# A minibinder for gliding motility lipoprotein GldH

The target is the bacterial gliding motility lipoprotein GldH.

Target sequence: MIKTLKRIGLLSLIAMFLSCSNDKVVYDESMIIANSSWNNQELPYFDVSIEDTLTAYNFYLNLRHLENYKYSNFYMFLHTTFPDGAKTHDTIELVLAYPDGRWTGKGSGSMRSNQILLNNDLHFPLKGEYRFEIEQAMREPVLNGITDIGLRFEKRYTE

Starting binder sequence: GKKYRRIEIYLMPVQDGDEELVRLRVVYEDEENPGVEQISELDIRADRDPAEKRLMFDEFLRRFR

A model of the two together, with the target as the first chain:
């Protein structure tokens, strides 16, 4: 097969774009935080069905925030309920700004979008439905400025 | 993976309503956040088969290796 760097690169980019709608993506959903006002008693949740327990997954957090979000970070608790009722609880910090104050997220205008890789070697031990619940942990009863929060799981094919 | 400065692992009983659970708690500090203590926990039913509990613990702990 004749291999040209530019042709292969272009085809790979097109395939990667078209692959965003293929079967490696197991889950990719977001919830809108109403009025960008996140009450600490409200836990957005995501129900994810897992059929393949033999492969690794990439696990991403998607977060969108207003330009006027007043912190450089976002602390959250992630509560996961497994199909058999087992549970995990994780404290997660997302860094949203560089040391010089520029946002790490993409976009222009009033919003910034972040897709943050939390785990590139996640294995699910059980087939079935997992529930993920996200609790904002910024120590404010109502956190302002987060517009959307979501989770993405995609299969990670190894050699 | 992440690089870790400190990892401490604890195993403890927990009661959740009528259910008796076993909690595996990992307290850690990673290199990206020096001086910041972080916690990850796994709760499973205490009456689970020991081999199944070990599988769940091993899978959970994979994130820290």
């Amino acid at each position: 097969m004749i291999k040209t760097l530019k042709r292969i690169g272009l085809l790979s980019l097109i395939a990667m774009f078209l692959s965003c709608s293929n079967d490696k993506v197991v889950y990719d959903e977001s919830m809108i935080i109403a009025n960008s006002s996140w009450n600490n008693q409200e836990l957005p949740y995501f129900d994810v069905s897992i059929e393949d327990t033999l492969t690794a997954y990439n696990f991403y957090l998607n977060l969108r925030h207003l330009e006027n979000y007043k912190y450089s970070n976002f602390y959250m608790f992630l509560h996961t309920t497994f199909p058999d009722g087992a549970k995990t609880h994780d404290t997660i910090e997302l860094v949203l700004a560089y040391p010089d104050g520029r946002w790490t997220g993409k976009g222009s205008g009033s919003m910034r979008s972040n897709q943050i890789l939390l785990n590139n070697d996640l294995h699910f031990p059980l087939k079935g439905e997992y529930r993920f619940e996200i609790e904002q942990a910024m120590r404010e009863p109502v956190l302002n400025g987060i517009t959307d929060i979501g989770l993405r799981f995609e299969k990670r094919y190894t050699e | 993976g992440k690089k870790y400065r400190r990892i401490e692992i604890y195993l403890m009983p927990v009661q959740d309503g009528d259910e008796e659970l076993v909690r595996l708690r990992v307290v850690y500090e990673d290199e990206e956040n020096p001086g910041v203590e972080q916690i990850s926990e796994l709760d499973i039913r205490a009456d689970r088969d020991p081999a199944e509990k070990r599988l769940m613990f091993d899978e959970f702990l994979r994130r820290f290796r």

Every structure and binding outcome described here is computed, not measured.

## Target aspartates and the adjoining strand

The first mutant changes the binder's arginine 48 to histidine. The arginine sits in a loop, resting against target Asp84 and forming a salt bridge with it. Predicted binding holds about steady, and the starting sequence remains the working design. His48 lies against Asp84 and hydrogen-bonds to it, perhaps replacing part of what the salt bridge supplies. Elsewhere, binder Glu52 comes near the like-charged Asp84, and binder Arg62 gains a hydrogen bond to target His123.

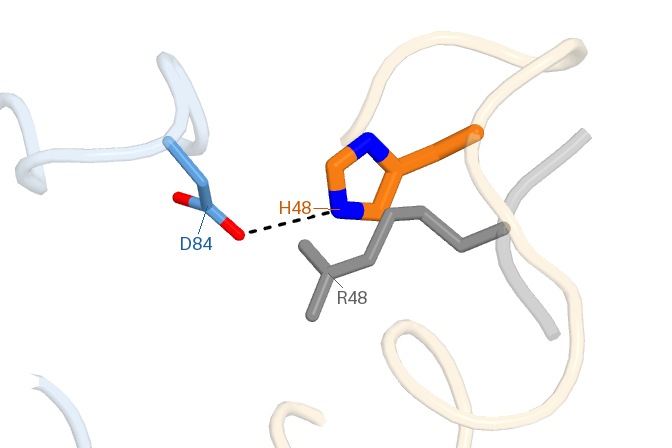
Arginine 48 to histidine beside target Asp84, with the old side chain gray, the new one orange and the target blue. Only one of the repeated predictions is pictured each time, with dashes for its possible hydrogen bonds; some don't hold up in repeat predictions, and the text doesn't count them.

In the binder's first helix, Arg63 forms a salt bridge with target Asp90. Once arginine 63 to asparagine is introduced, the design is predicted to bind more weakly, and the edit is set aside. The mutant cannot be placed reliably on the target, but a short, neutral amide is probably a poor substitute for the charged partner of Asp90.

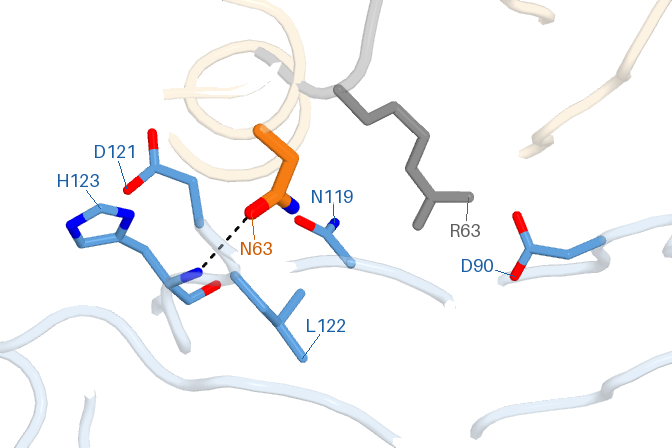
Arginine 63 to asparagine, with target Asp90, Asn119, Asp121, Leu122 and His123.

Glutamine 38 to leucine alters a residue in the binder's third strand that only grazes target Thr91. This mutant is modelled as by far the stronger binder and becomes the working design. Leu38 settles against Thr91, where the threonine's methyl group plausibly suits a hydrocarbon side chain better than a polar amide.

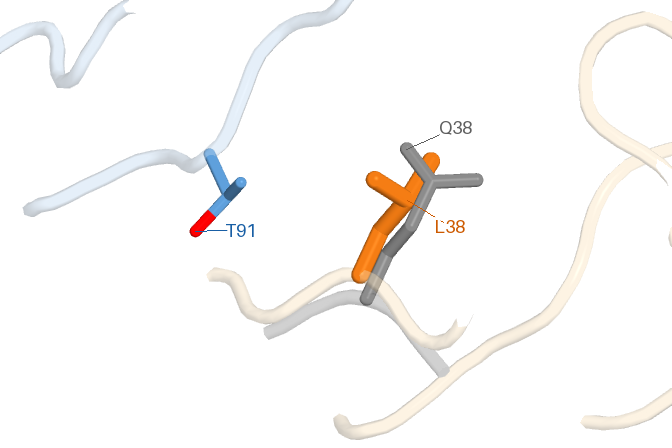
Glutamine 38 to leucine beside target Thr91.

Arginine 48 to tyrosine replaces the binder's salt bridge partner for target Asp84. Binding is expected to decrease sharply, so Arg48 stays. Tyr48 touches Asp84 and hydrogen-bonds to it, while binder Glu52 again approaches that carboxylate. Histidine makes the same contacts in the starting design at no evident cost, so contacts alone do not explain the drop. The larger ring may be harder to accommodate.

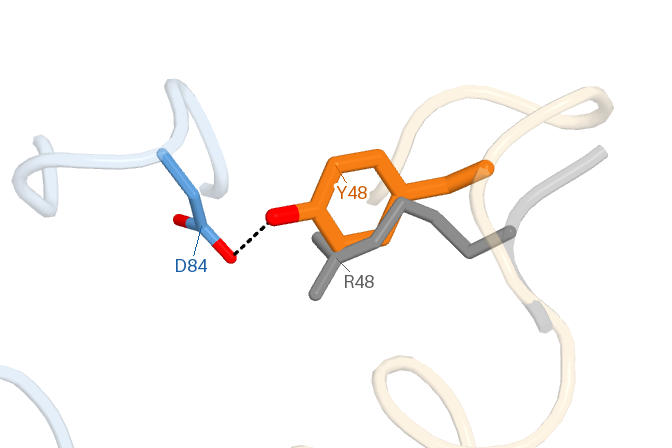
Arginine 48 to tyrosine beside target Asp84.

Isoleucine 44 to valine shortens a side chain in the binder's third strand that lightly brushes target Ala86. In the model it greatly impairs binding and is not kept. Val44 brushes Ala86 too, but binder Met56 leaves target Pro125 and meets Ala86. The missing methyl group may therefore act indirectly, through the packing that positions the helix.

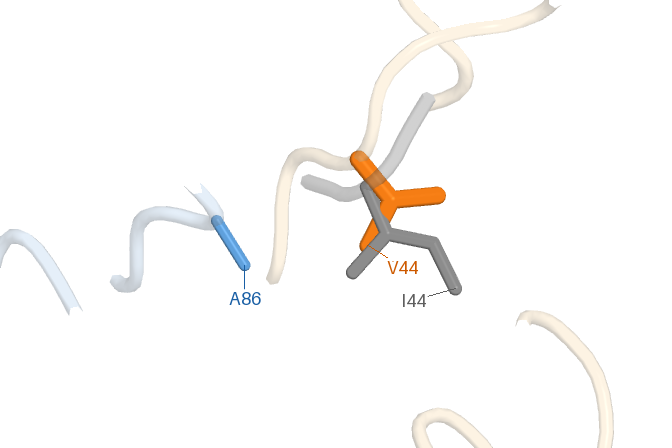
Isoleucine 44 to valine beside target Ala86.

## The helix face and the paired strands

Arginine 62 to methionine changes a binder helix residue that forms a salt bridge with target Asp121. Predicted binding drops, and Arg62 is retained. Met62 finds no lasting partner, and the binder loses the packing of Leu42 against target Thr88 and of Met56 against target Phe82 and Pro125. A new salt bridge from binder Asp16 to target Lys87 and a hydrogen bond from binder Asp43 to target His89 apparently fail to compensate. The arginine may help seat the whole helix.

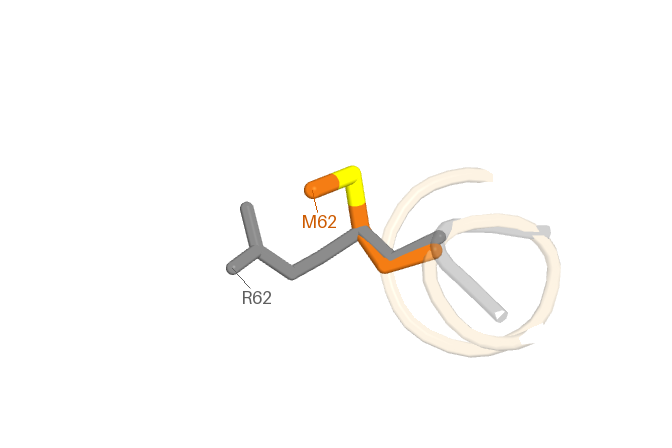
Arginine 62 to methionine, with the old binder laid onto the new pose.

Binder Ile39 pairs with target Thr91 through backbone hydrogen bonding. With isoleucine 39 to valine, the design is predicted to bind neither more tightly nor more weakly, and the working design stands. Val39 keeps the pairing and adds a backbone hydrogen bond to Thr91, while binder Glu59 meets target His123 and bonds to its backbone. Both side chains are beta-branched and suit a strand, which may make them interchangeable.

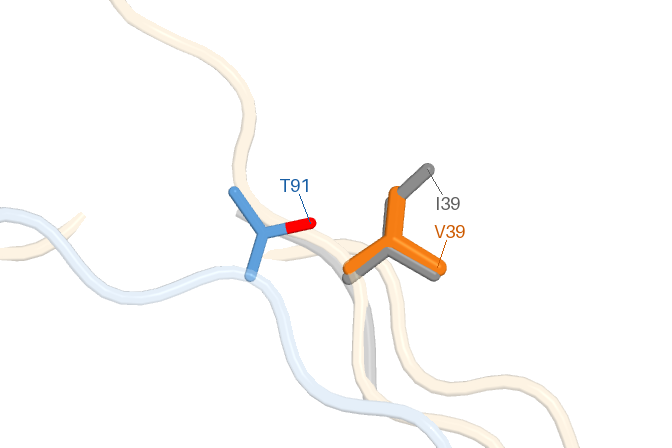
Isoleucine 39 to valine beside target Thr91.

Glutamate 41 to asparagine falls on the same binder strand, where the backbone pairs with target His89. This mutant is computed to be much the weaker binder and is dropped. Asn41 preserves the pairing, so the direct contacts offer no explanation. Loss of negative charge near target His89 and Lys87 is one possibility.

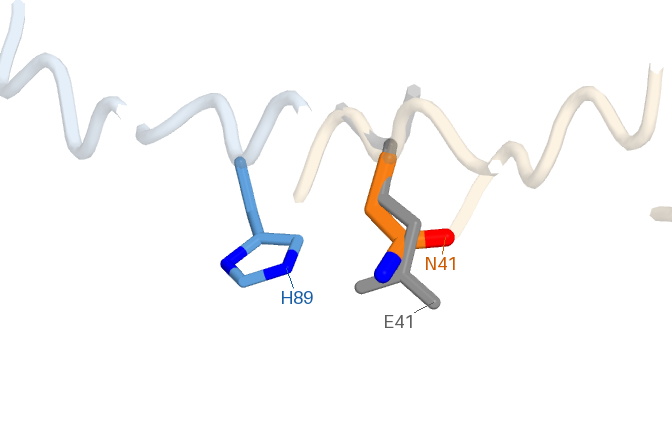
Glutamate 41 to asparagine beside target His89.

Glutamate 59 to asparagine alters a binder helix residue lying against target Pro125. Binding is expected to increase greatly, and this mutant becomes the working design. Asn59 still meets Pro125 and also hydrogen-bonds to the backbone of target His123. An amide can both donate and accept hydrogen bonds and is less costly to bury than a carboxylate, which probably suits this target loop.

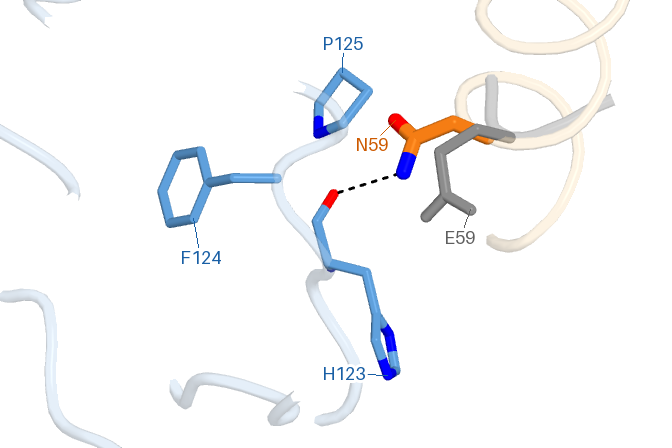
Glutamate 59 to asparagine, with target His123, Phe124 and Pro125.

## Along the target strand, from Val95 to the Asp84 loop

Asparagine 33 to arginine changes a binder loop residue that skims target Glu93 and Val95. It appears to leave modelled binding essentially unaffected and is not adopted. Arg33 lies against Glu93 and forms a salt bridge with it. At the rim of the interface, competition from water and the cost of ordering a long side chain may cancel that gain.

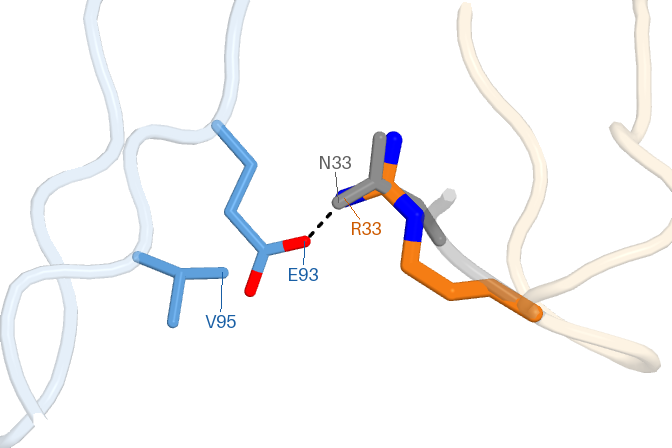
Asparagine 33 to arginine, with target Glu93 and Val95.

Isoleucine 39 to valine, at the backbone pairing with target Thr91, returns in a binder that now carries Asn59. Predicted binding holds roughly steady, and Ile39 stays. Val39 makes the same pairing, consistent with a contact that depends on the main chain.

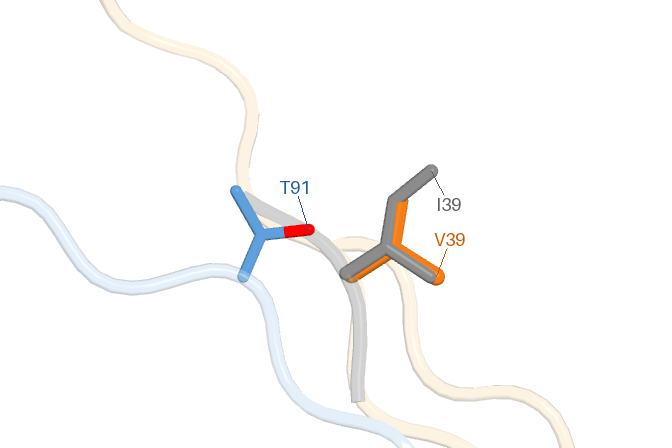
Isoleucine 39 to valine beside target Thr91.

Glu52, in the binder's helix, has no persistent contact with the target. Once glutamate 52 to tyrosine is introduced, the mutant is predicted to bind more tightly and becomes the working design. Tyr52 rests against target Asp84 and hydrogen-bonds to it, while binder Arg48 gives up its packing there but keeps its salt bridge. The likely benefit is the exchange of a potentially repulsive charge for a hydrogen bond donor with a broad surface.

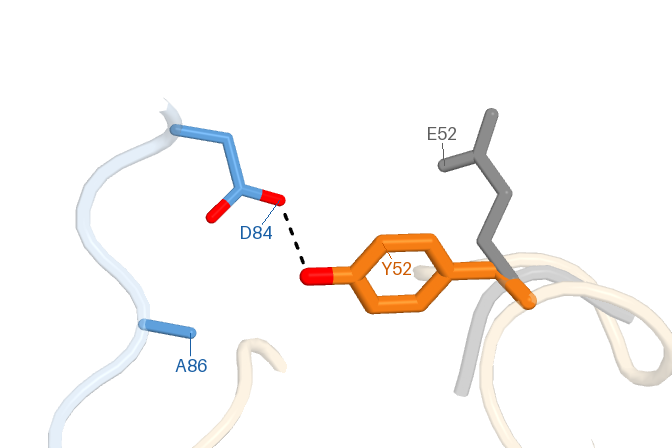
Glutamate 52 to tyrosine, with target Asp84 and Ala86.

Aspartate 43 to histidine changes a binder strand residue whose backbone pairs with target Lys87. The mutant is modelled as neither clearly stronger nor weaker, so Asp43 remains. His43 keeps the pairing, which suggests that the main chain matters more here than the negative charge.

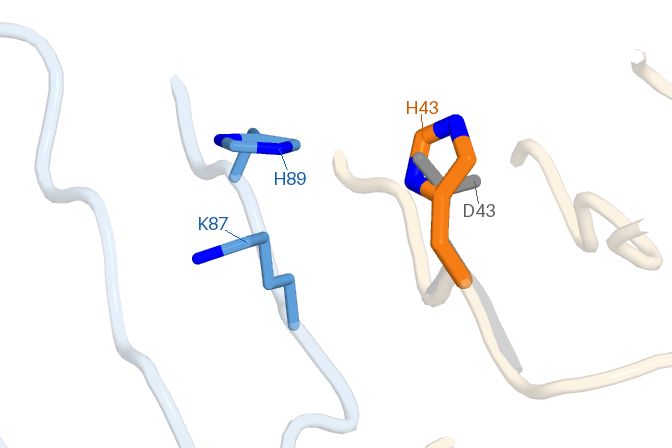
Aspartate 43 to histidine, with target Lys87 and His89.

Isoleucine 39 to valine, opposite target Thr91, is now made in the binder carrying Tyr52. Binding is expected to stay about level, and the working design is unchanged. Val39 retains the pairing and again adds a backbone hydrogen bond to Thr91, seemingly of little value.

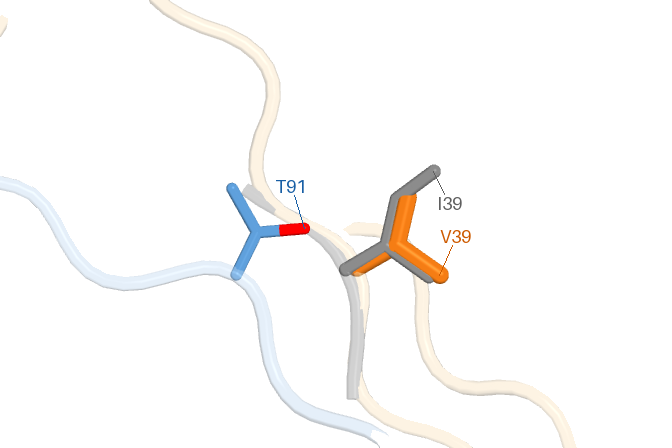
Isoleucine 39 to valine beside target Thr91.

Leucine 42 to aspartate replaces a binder strand residue that sits against target Thr88. In the model it severely impairs binding and is discarded. No dependable bound arrangement emerges. Binder Phe60 also meets Thr88 in the working design, so the edit probably puts a charge into a nonpolar cluster joining strand, helix and target.

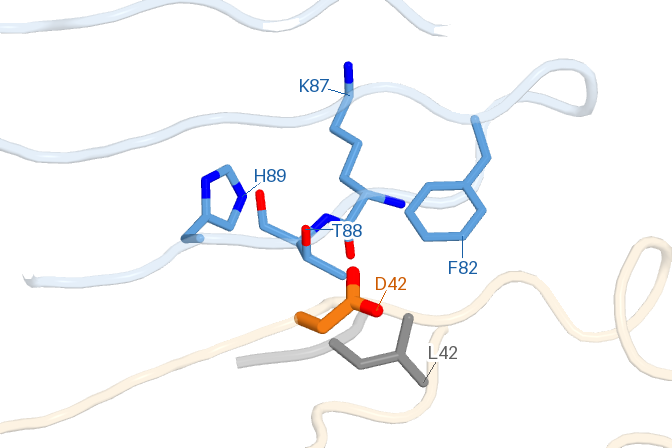
Leucine 42 to aspartate, laid onto the earlier design's pose, with target Phe82, Lys87, Thr88 and His89.

Arginine 48 to lysine alters the binder's side of the salt bridge with target Asp84. Predicted binding changes little, and Arg48 is kept. Lys48 forms the same bridge, suggesting that either flexible, positive side chain can serve.

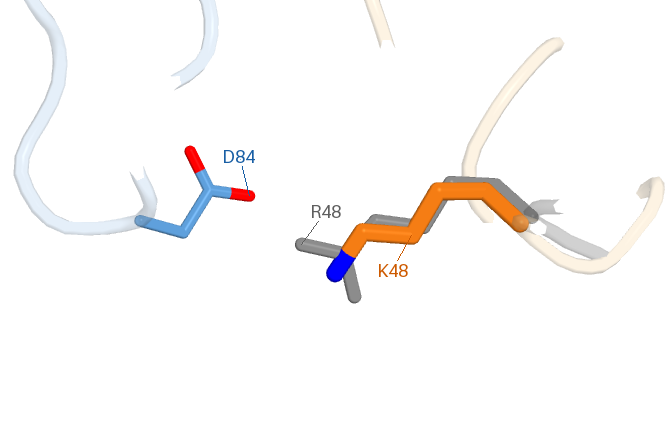
Arginine 48 to lysine beside target Asp84.

Glutamate 41 to aspartate shortens the binder residue paired with target His89. The design is predicted to bind about as tightly as before, and Glu41 stays. Asp41 keeps the backbone pairing and also leans against His89. Together with the asparagine mutant, made in an earlier working design, this hints that charge matters more than length.

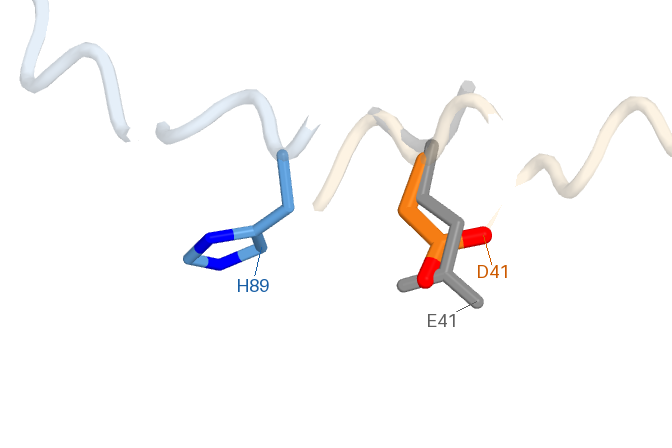
Glutamate 41 to aspartate beside target His89.

Tyrosine 52 to proline replaces the binder ring that touches and hydrogen-bonds to target Asp84. This mutant is computed to be a far weaker binder, and Tyr52 is retained. Its placement on the target is uncertain. Proline lacks both the hydroxyl and a backbone NH, so it probably forfeits the Asp84 bond and may also disturb the helix.

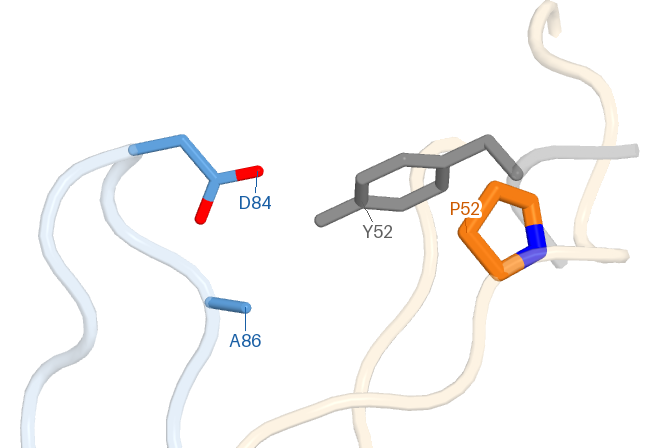
Tyrosine 52 to proline, laid onto the earlier design's pose, with target Asp84 and Ala86.

## The whole interface

The best design of the series carries glutamine 38 to leucine, glutamate 59 to asparagine and glutamate 52 to tyrosine. It is predicted to bind far better than the starting design, and its interface is modelled with confidence.

Final binder sequence: GKKYRRIEIYLMPVQDGDEELVRLRVVYEDEENPGVELISELDIRADRDPAYKRLMFDNFLRRFR

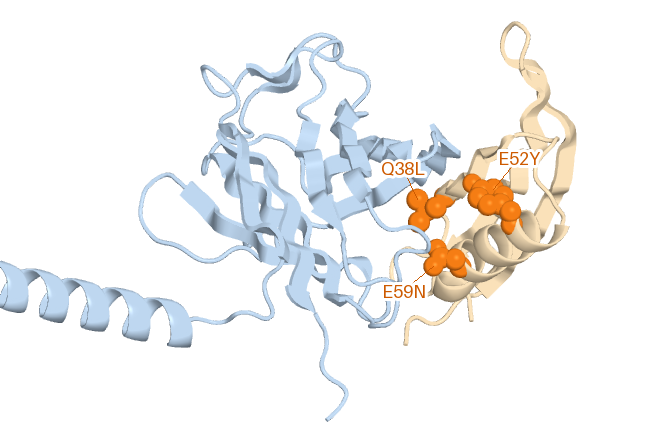
The final complex, with the target pale blue, the binder pale orange and the side chains that differ from the start as orange spheres.

The predictions favor a binder strand whose backbone at positions 39, 41 and 43 pairs with target Thr91, His89 and Lys87. Position 39 accepts isoleucine or valine and position 43 aspartate or histidine, while position 41 appears to need an acid. Leucines at binder positions 38 and 42 cover target Thr91 and Thr88.

On the binder's helix, the predictions favor tyrosine at 52 for target Asp84, asparagine at 59 for the target's His123 backbone and Pro125, and arginines at 62 and 63 for target Asp121 and Asp90. Binder loop position 48 tolerates arginine, lysine or histidine opposite Asp84. Binder Ser40, Met56 and Phe60 also contact the target, though no mutant tests them.

The binder edits to avoid, by these predictions, are neutralizing positions 41, 62 or 63, placing an acid at 42, shortening Ile44, and putting tyrosine at 48 or proline at 52. An added contact alone, such as a salt bridge from position 33, need not improve predicted binding.